# Substitutions in a minibinder against a Halovivax protein

The target is the Colicin D immunity protein domain-containing protein from Halovivax.

Target sequence: MSETELTRKYLELIREFIGGEMTAPEFERQYLDEFKSDRGNFPSGDAFDPYHQLFVAVDAYCSDPELRDEYDIDETELRETAAETKAQMEQRLETITGEAEDIH

Starting binder sequence: SIDLRFFDFDYLRLRREVRILNKSGIKVSPDVIAFLDNPDLKNKMLSVLRENADASPEKIIEKLKEKLPDYEDLHDDIFRRIVEGLYEQ

The structures and binding effects described here are plausible, but they are computed predictions, not measurements.

## Candidate 1: F9D

Problem: What happens when aspartate replaces F9 in the binder's first helix?

Solution: Predicted affinity decreases, so the starting design remains the current lead. An aromatic ring gives way to a short acid, but neither version is placed reliably on the target, so no particular contact can be blamed.

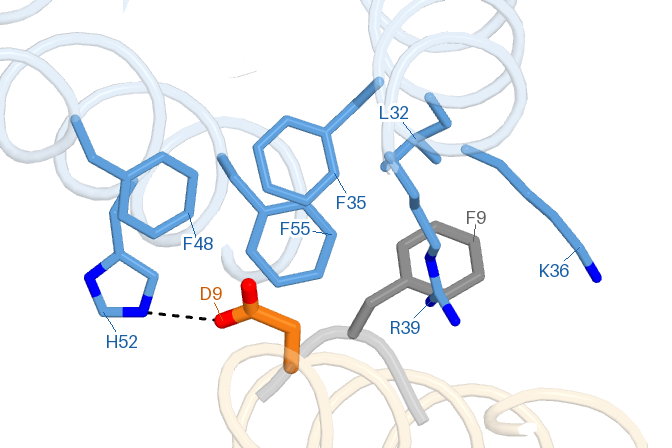
F9D near target L32, F35, K36 and F55, with the old side chain gray, the new one orange and target residues blue. Dashes in these pictures mark polar contacts in a single prediction; only those that persist from model to model count as bonds in the text.

## Candidate 2: R5S

Problem: How does the binder fare with serine for R5, early in helix 1?

Solution: It is less likely to bind, by the model. A long, positive side chain becomes small and neutral, but both complexes are too uncertain to show why that matters.

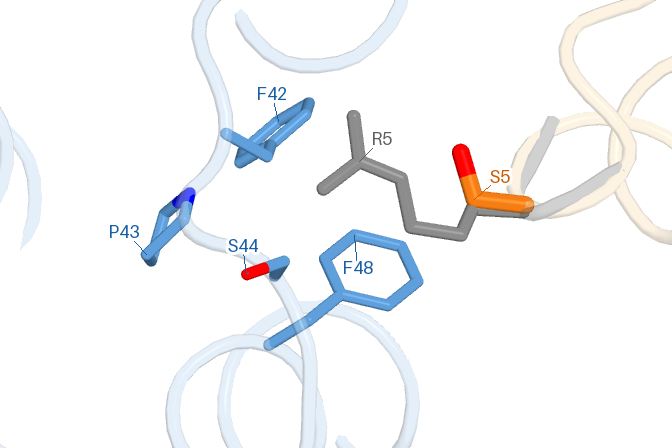
R5S with target F42, P43, S44 and F48.

## Candidate 3: F6P+F9E+R13Q+R16M

Problem: What follows from replacing two phenylalanines and two arginines in helix 1?

Solution: The set is predicted to impair binding. Proline can disturb a helix, and the net charge turns more negative, but there are no dependable contacts to test either explanation.

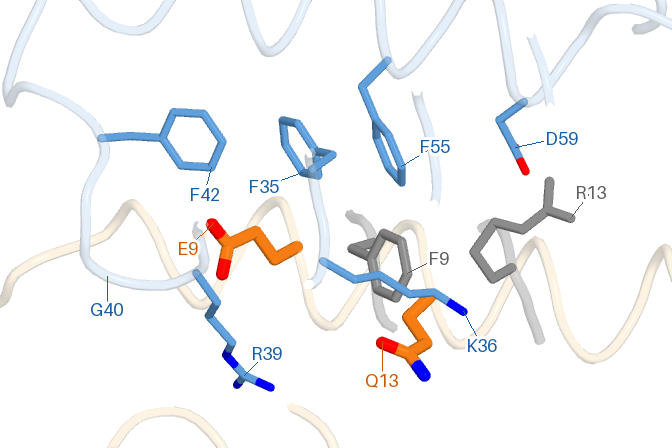
F9E and R13Q with target F35, K36, R39, F55 and D59.

## Candidate 4: F6E+F9L+L12W+Q89Y

Problem: Helix 1 loses two aromatic residues and gains one, while the binder's last residue becomes tyrosine. What is the effect?

Solution: The candidate is inferior by the score. Its position on the target is unresolved, and the four effects cannot be separated.

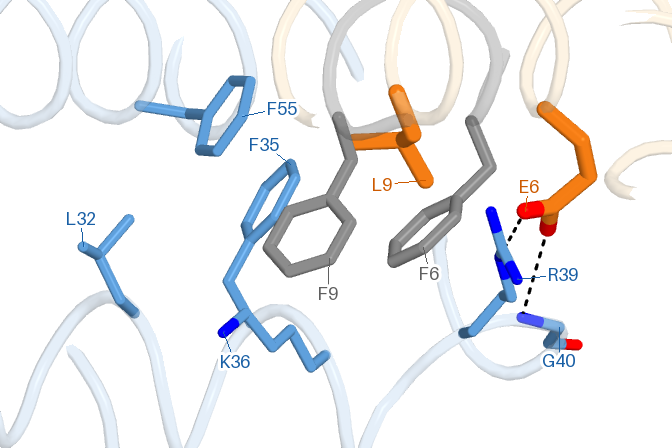
F9L and F6E with target L32, F35, K36, R39 and F55.

## Candidate 5: R13A

Problem: What does trimming R13 in helix 1 to alanine do?

Solution: It lowers predicted affinity. Alanine suits helices, so the loss may reflect arginine's missing charge or reach, though no trustworthy complex confirms this.

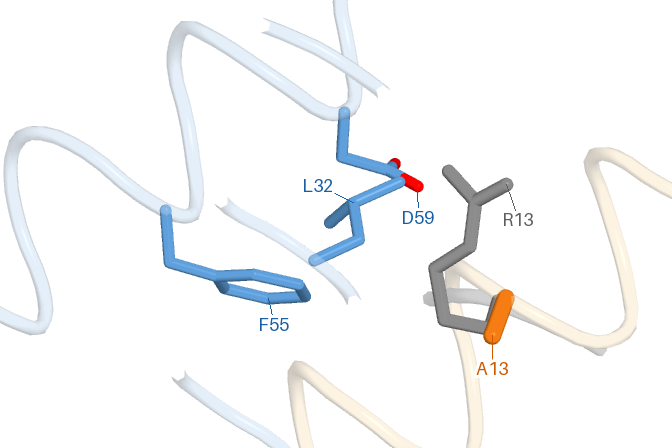
R13A with target L32, F55 and D59.

## Candidate 6: R5P+F9M+R13Y+K23Q

Problem: How does helix 1 respond to losing three positive charges and taking methionine at position 9?

Solution: By the model, binding becomes less likely. With the binder's placement still in doubt, the cause stays open.

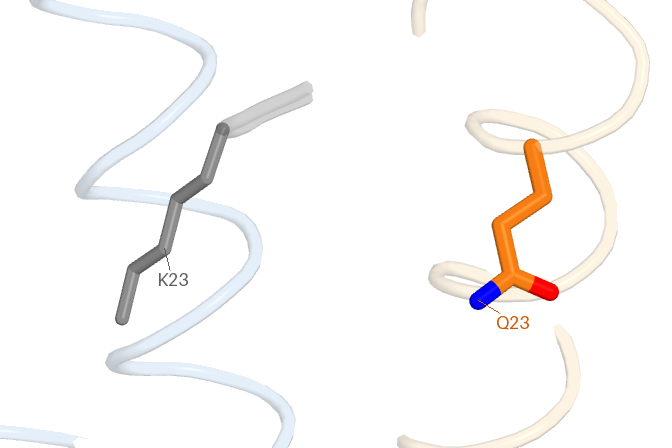
K23Q, with the old binder overlaid on the new pose and no target residue near enough to draw.

## Candidate 7: R5I+D8M+R19H+K23M

Problem: What if four charged residues in helix 1 become largely neutral?

Solution: The result scores as inferior, and the starting design is still the current lead. The helix becomes more hydrophobic without finding a well-defined position on the target.

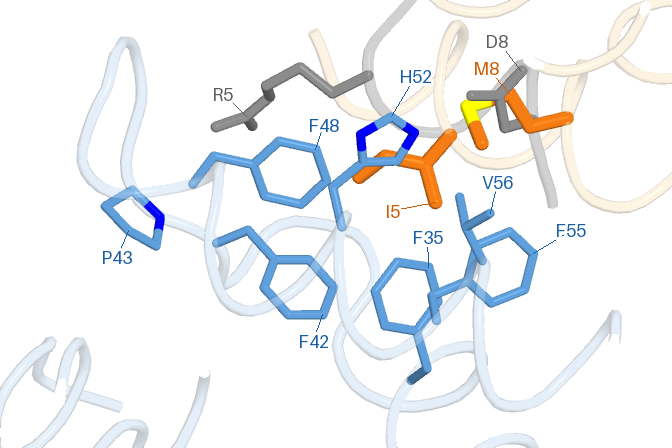
R5I and D8M with target P43, F48, H52 and F55.

## Candidate 8: D77V

Problem: What comes of exchanging D77, in the binder's helix 5, for valine?

Solution: Predicted affinity increases greatly, and this becomes the current lead. The complex is now modelled with confidence, with helix 1 lying against the target. V77 itself makes no consistent contact, so the benefit is probably indirect. Replacing an acid with a hydrophobic residue might stabilize the binder's own fold, but the contacts do not establish that.

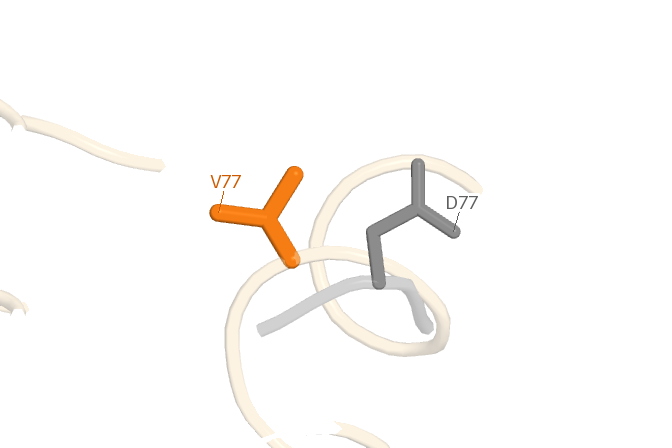
D77V, with no target residue near enough to draw.

## Candidate 9: D10E+R16M+I20V+L86S

Problem: With D77V carried forward, how do three substitutions in helix 1 and one in helix 5 fare?

Solution: Together they are predicted to impair binding. Binder R16 had a salt bridge to target D72 and a hydrogen bond to the backbone of target D59, whereas M16 only grazes D59. V20 loses the packing of I20 against target L67, and binder F6 parts from target F48.

E10 keeps the salt bridge to target R39, which S86, like L86, just brushes. Losing the polar contacts at position 16 is a plausible cost, despite a new bridge from binder R19 to target D72, but that substitution is not tested alone.

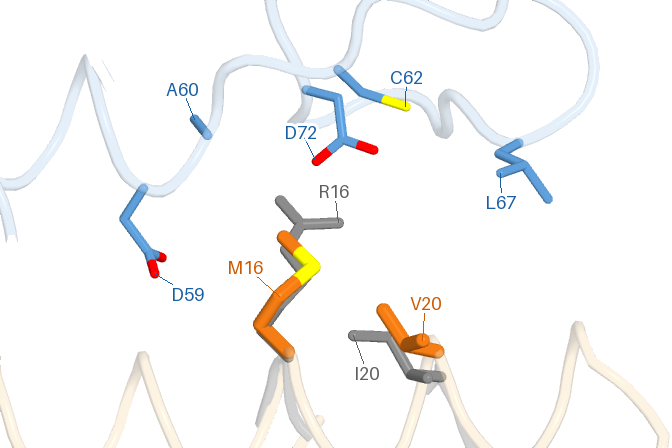
R16M and I20V with target D59, L67 and D72.

## Candidate 10: L21Q

Problem: What does a polar glutamine do in place of L21 in helix 1?

Solution: Predicted affinity is about the same, and the current lead stands. Neither residue engages the target steadily. Binder R19 gains a salt bridge to target D72, with no evident net benefit.

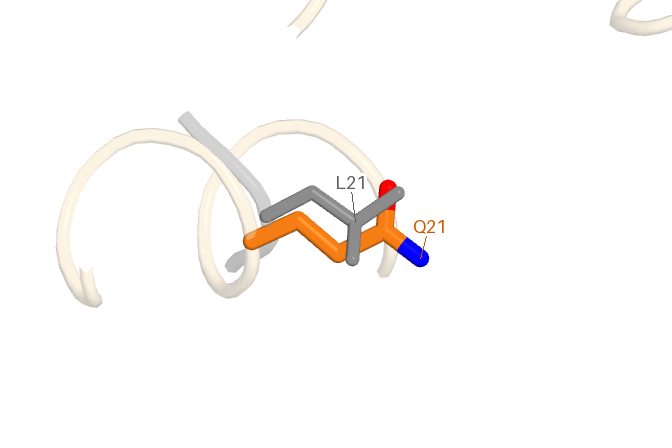
L21Q, with no target residue close enough to show.

## Candidate 11: G85Y

Problem: What happens when G85 in helix 5 acquires a tyrosine side chain?

Solution: The design is less likely to bind, by the model. Y85 keeps the backbone hydrogen bond to target R39 and adds packing against target K36 and R39, but binder F6 loses target F48. The bulky ring may shift the binder, or the backbone here may prefer glycine.

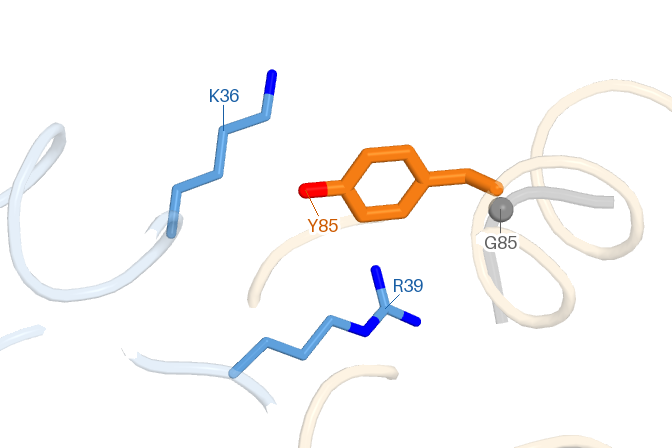
G85Y with target K36 and R39.

## Candidate 12: F6D

Problem: How does aspartate compare with phenylalanine at position 6 of helix 1?

Solution: Predicted affinity decreases sharply. F6 nestles against target F35, R39, F42 and F48, and with D6 the binder can no longer be placed reliably. This largely aromatic patch probably needs a hydrophobic partner, and burying a charge there would be costly.

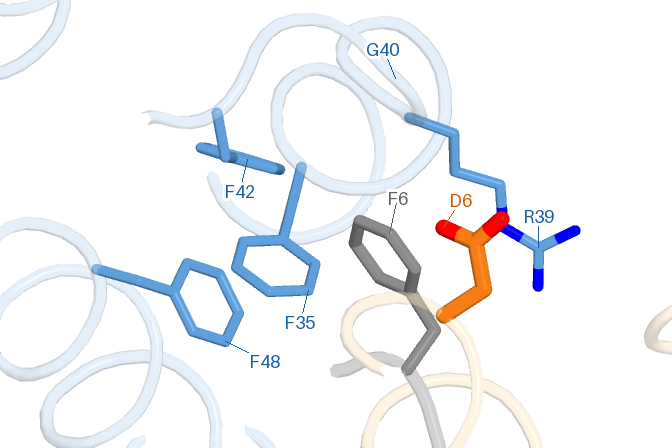
F6D with target F35, R39, F42 and F48.

## Candidate 13: L12F

Problem: What is the effect of enlarging L12 in helix 1 to phenylalanine?

Solution: The candidate is inferior by the score. Both side chains rest against target F55, and binder K23 gains salt bridges to target D69 and D72, so the contacts do not explain the decline. The rigid ring may fit less comfortably than leucine.

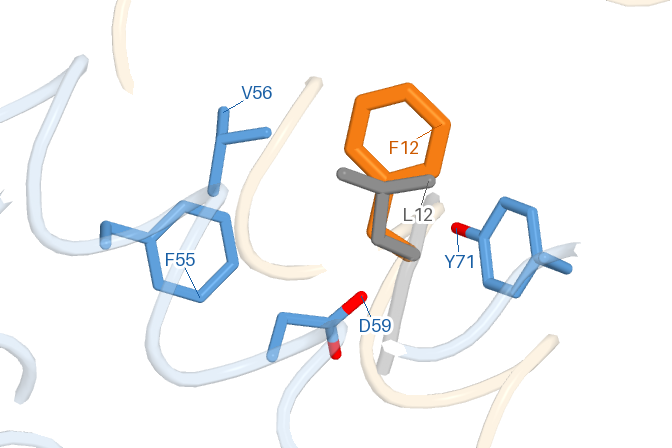
L12F with target F55, V56, D59 and Y71.

## Candidate 14: D10Y+R16K+I20L+Q89N

Problem: What results from a tyrosine and two conservative swaps in helix 1, plus asparagine at the binder's end?

Solution: Predicted affinity increases, and all four join D77V in the current lead. Y10 hydrogen-bonds to target R39, replacing a salt bridge. K16 keeps the bridge to target D72 and bonds to the target backbone at A60 and Y61 as well as D59, suggesting that lysine's compact charged tip suits this site. Binder K23 also packs against target D69 and forms bridges to D69 and D72.

Meanwhile, position 20 loses target L67, binder F6 loses target F48, and position 89 still has no steady partner. The gain belongs to the whole set.

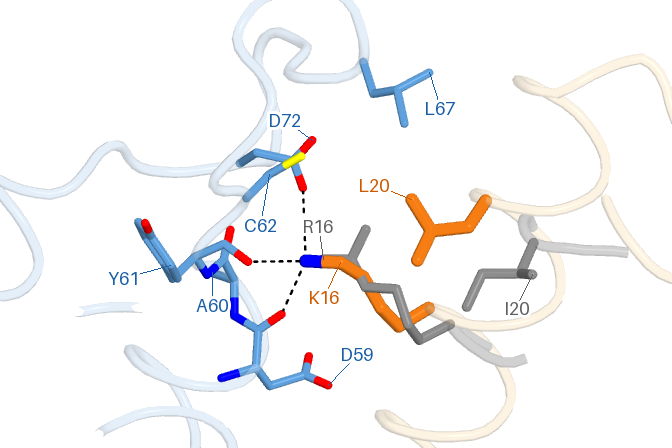
R16K and I20L with target D59, A60, Y61, L67 and D72.

## Candidate 15: E88L

Problem: What does leucine do in place of E88, in the binder's terminal loop?

Solution: Predicted binding is essentially unchanged, and E88 stays. Its backbone hydrogen bond to target R39 fades to a glancing contact with L88, which suggests that the bond contributes little.

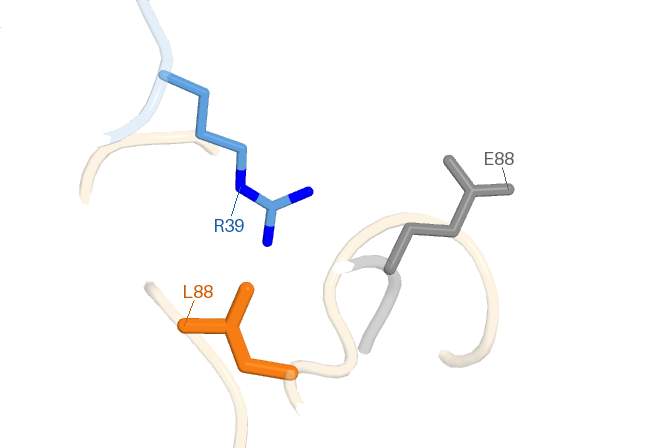
E88L with target R39, the old binder overlaid on the new pose.

## Candidate 16: D3E+R5M+F9E+R13Y

Problem: How does the design fare with one substitution in its opening loop and three in helix 1?

Solution: It is far less likely to bind, by the model, and no longer has a dependable placement. In the current lead, D3 only skims target R39, but the others are central. R5 bonds to the backbone of target P43 and lies against F48. F9 packs against target F35, K36 and F55, while R13 rests on target L32 and F55 and pairs with D59.

An acid amid aromatic residues and the loss of a salt bridge are both likely costs, though their shares are unknown.

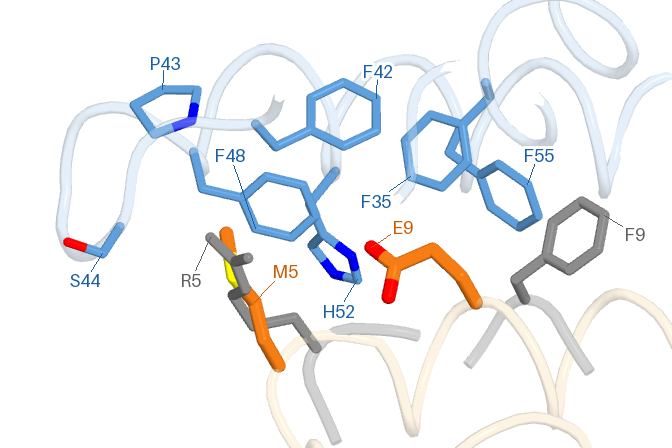
F9E and R5M with target F35, P43, F48 and F55.

## Candidate 17: Y87F

Problem: What follows from removing the hydroxyl of Y87 in helix 5?

Solution: The candidate is about level by the score and is not adopted. Either ring makes only marginal contact with target R39, so the hydroxyl appears dispensable.

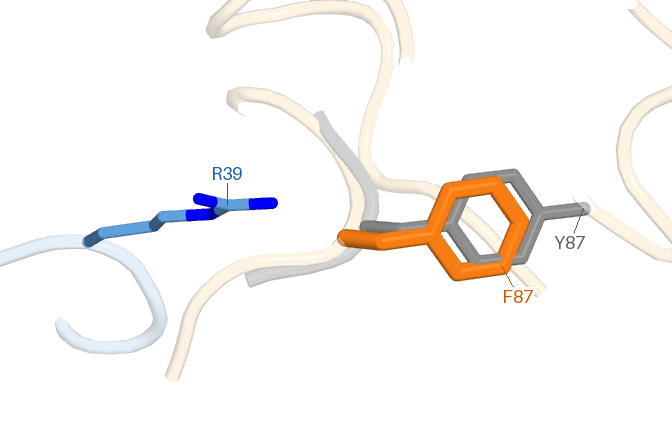
Y87F with target R39.

## Candidate 18: K16R+L21A+N22R+L68F

Problem: What if position 16 returns to arginine, alongside two other helix 1 substitutions and L68F in a loop?

Solution: The combination is predicted to impair binding. R16 retains the salt bridge to target D72 and the bond to the backbone of target Y61, but lacks lysine's bonds to D59 and A60. This fits a preference for lysine. However, the other three positions, which have no steady target contact before or after, could act through the binder's fold.

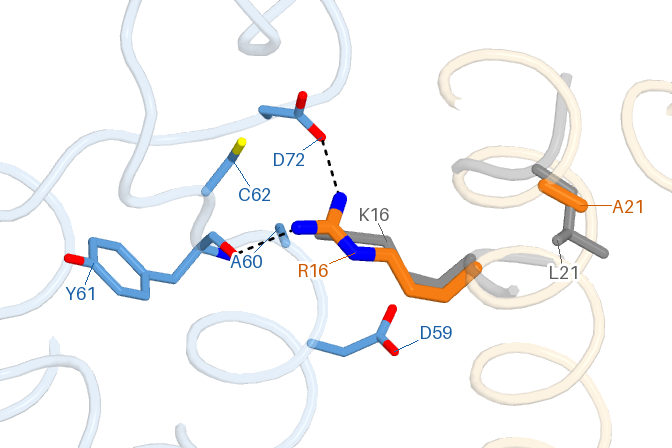
K16R and L21A with target D59, A60, Y61 and D72.

## Candidate 19: D37L

Problem: How does leucine compare with aspartate at position 37, in the binder's helix 2?

Solution: It is predicted to improve binding and enters the current lead. D37 had no consistent partner on the target, whereas L37 packs against target Y71. A nonpolar side chain suits an aromatic ring, and this added packing probably accounts for the gain.

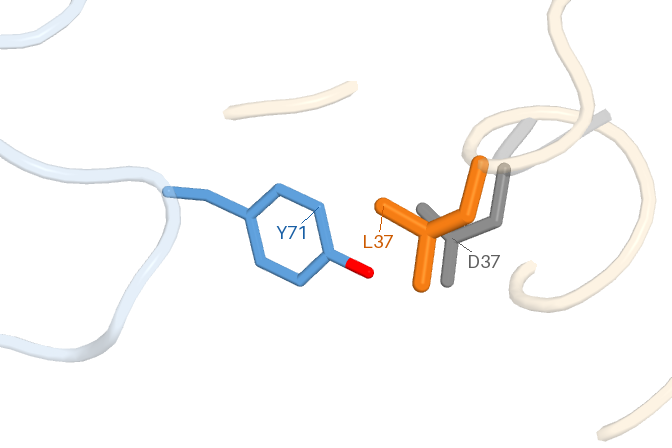
D37L with target Y71.

## The final design: D10Y+R16K+I20L+D37L+D77V+Q89N

Candidate 19 is the best overall, far superior to the start by the score, with a confidently modelled interface.

Final binder sequence: SIDLRFFDFYYLRLRKEVRLLNKSGIKVSPDVIAFLLNPDLKNKMLSVLRENADASPEKIIEKLKEKLPDYEDLHDVIFRRIVEGLYEN

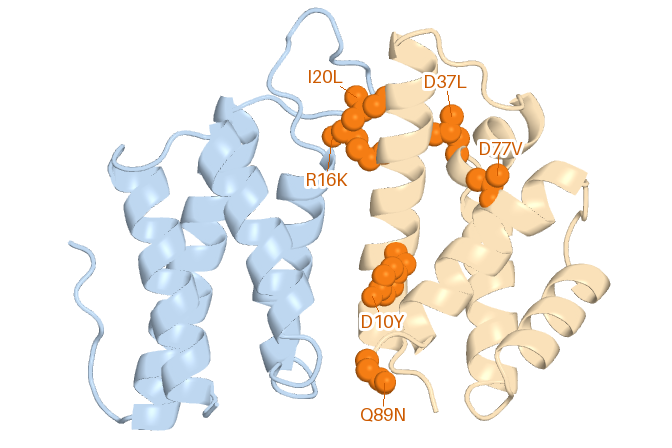
The whole final complex, with the target pale blue, the binder pale orange and side chains that differ from the start as orange spheres.

## What this target wants from a binder

The predictions favor a helix that presents hydrophobic side chains to the target's aromatic surface: binder F6 against target F35 and F42, F9 against target F35 and F55, and L12 against target F55. Polar residues border these, with binder R5 bonding to the backbone of target P43, D8 to target H52, and R13 pairing with target D59.

Farther along, the modelled interface calls for positive charge. Binder K16 reaches the target backbone and D72, while binder R19 and K23 pair with target D69 and D72. Leucine at binder position 37 adds packing on target Y71. At the other end, target R39 bonds with binder Y10 and the backbone of G85 and L86. Binder E88 pairs with target K36, though it seemed replaceable earlier. Valine is strongly favored over aspartate at binder position 77, despite having no steady target contact.

The predictions argue most clearly against aspartate at binder position 6, and also against phenylalanine at 12 and tyrosine at 85. They favor keeping R5, F9 and R13, since every candidate that replaces any of them, alone or in combination, has lower predicted affinity.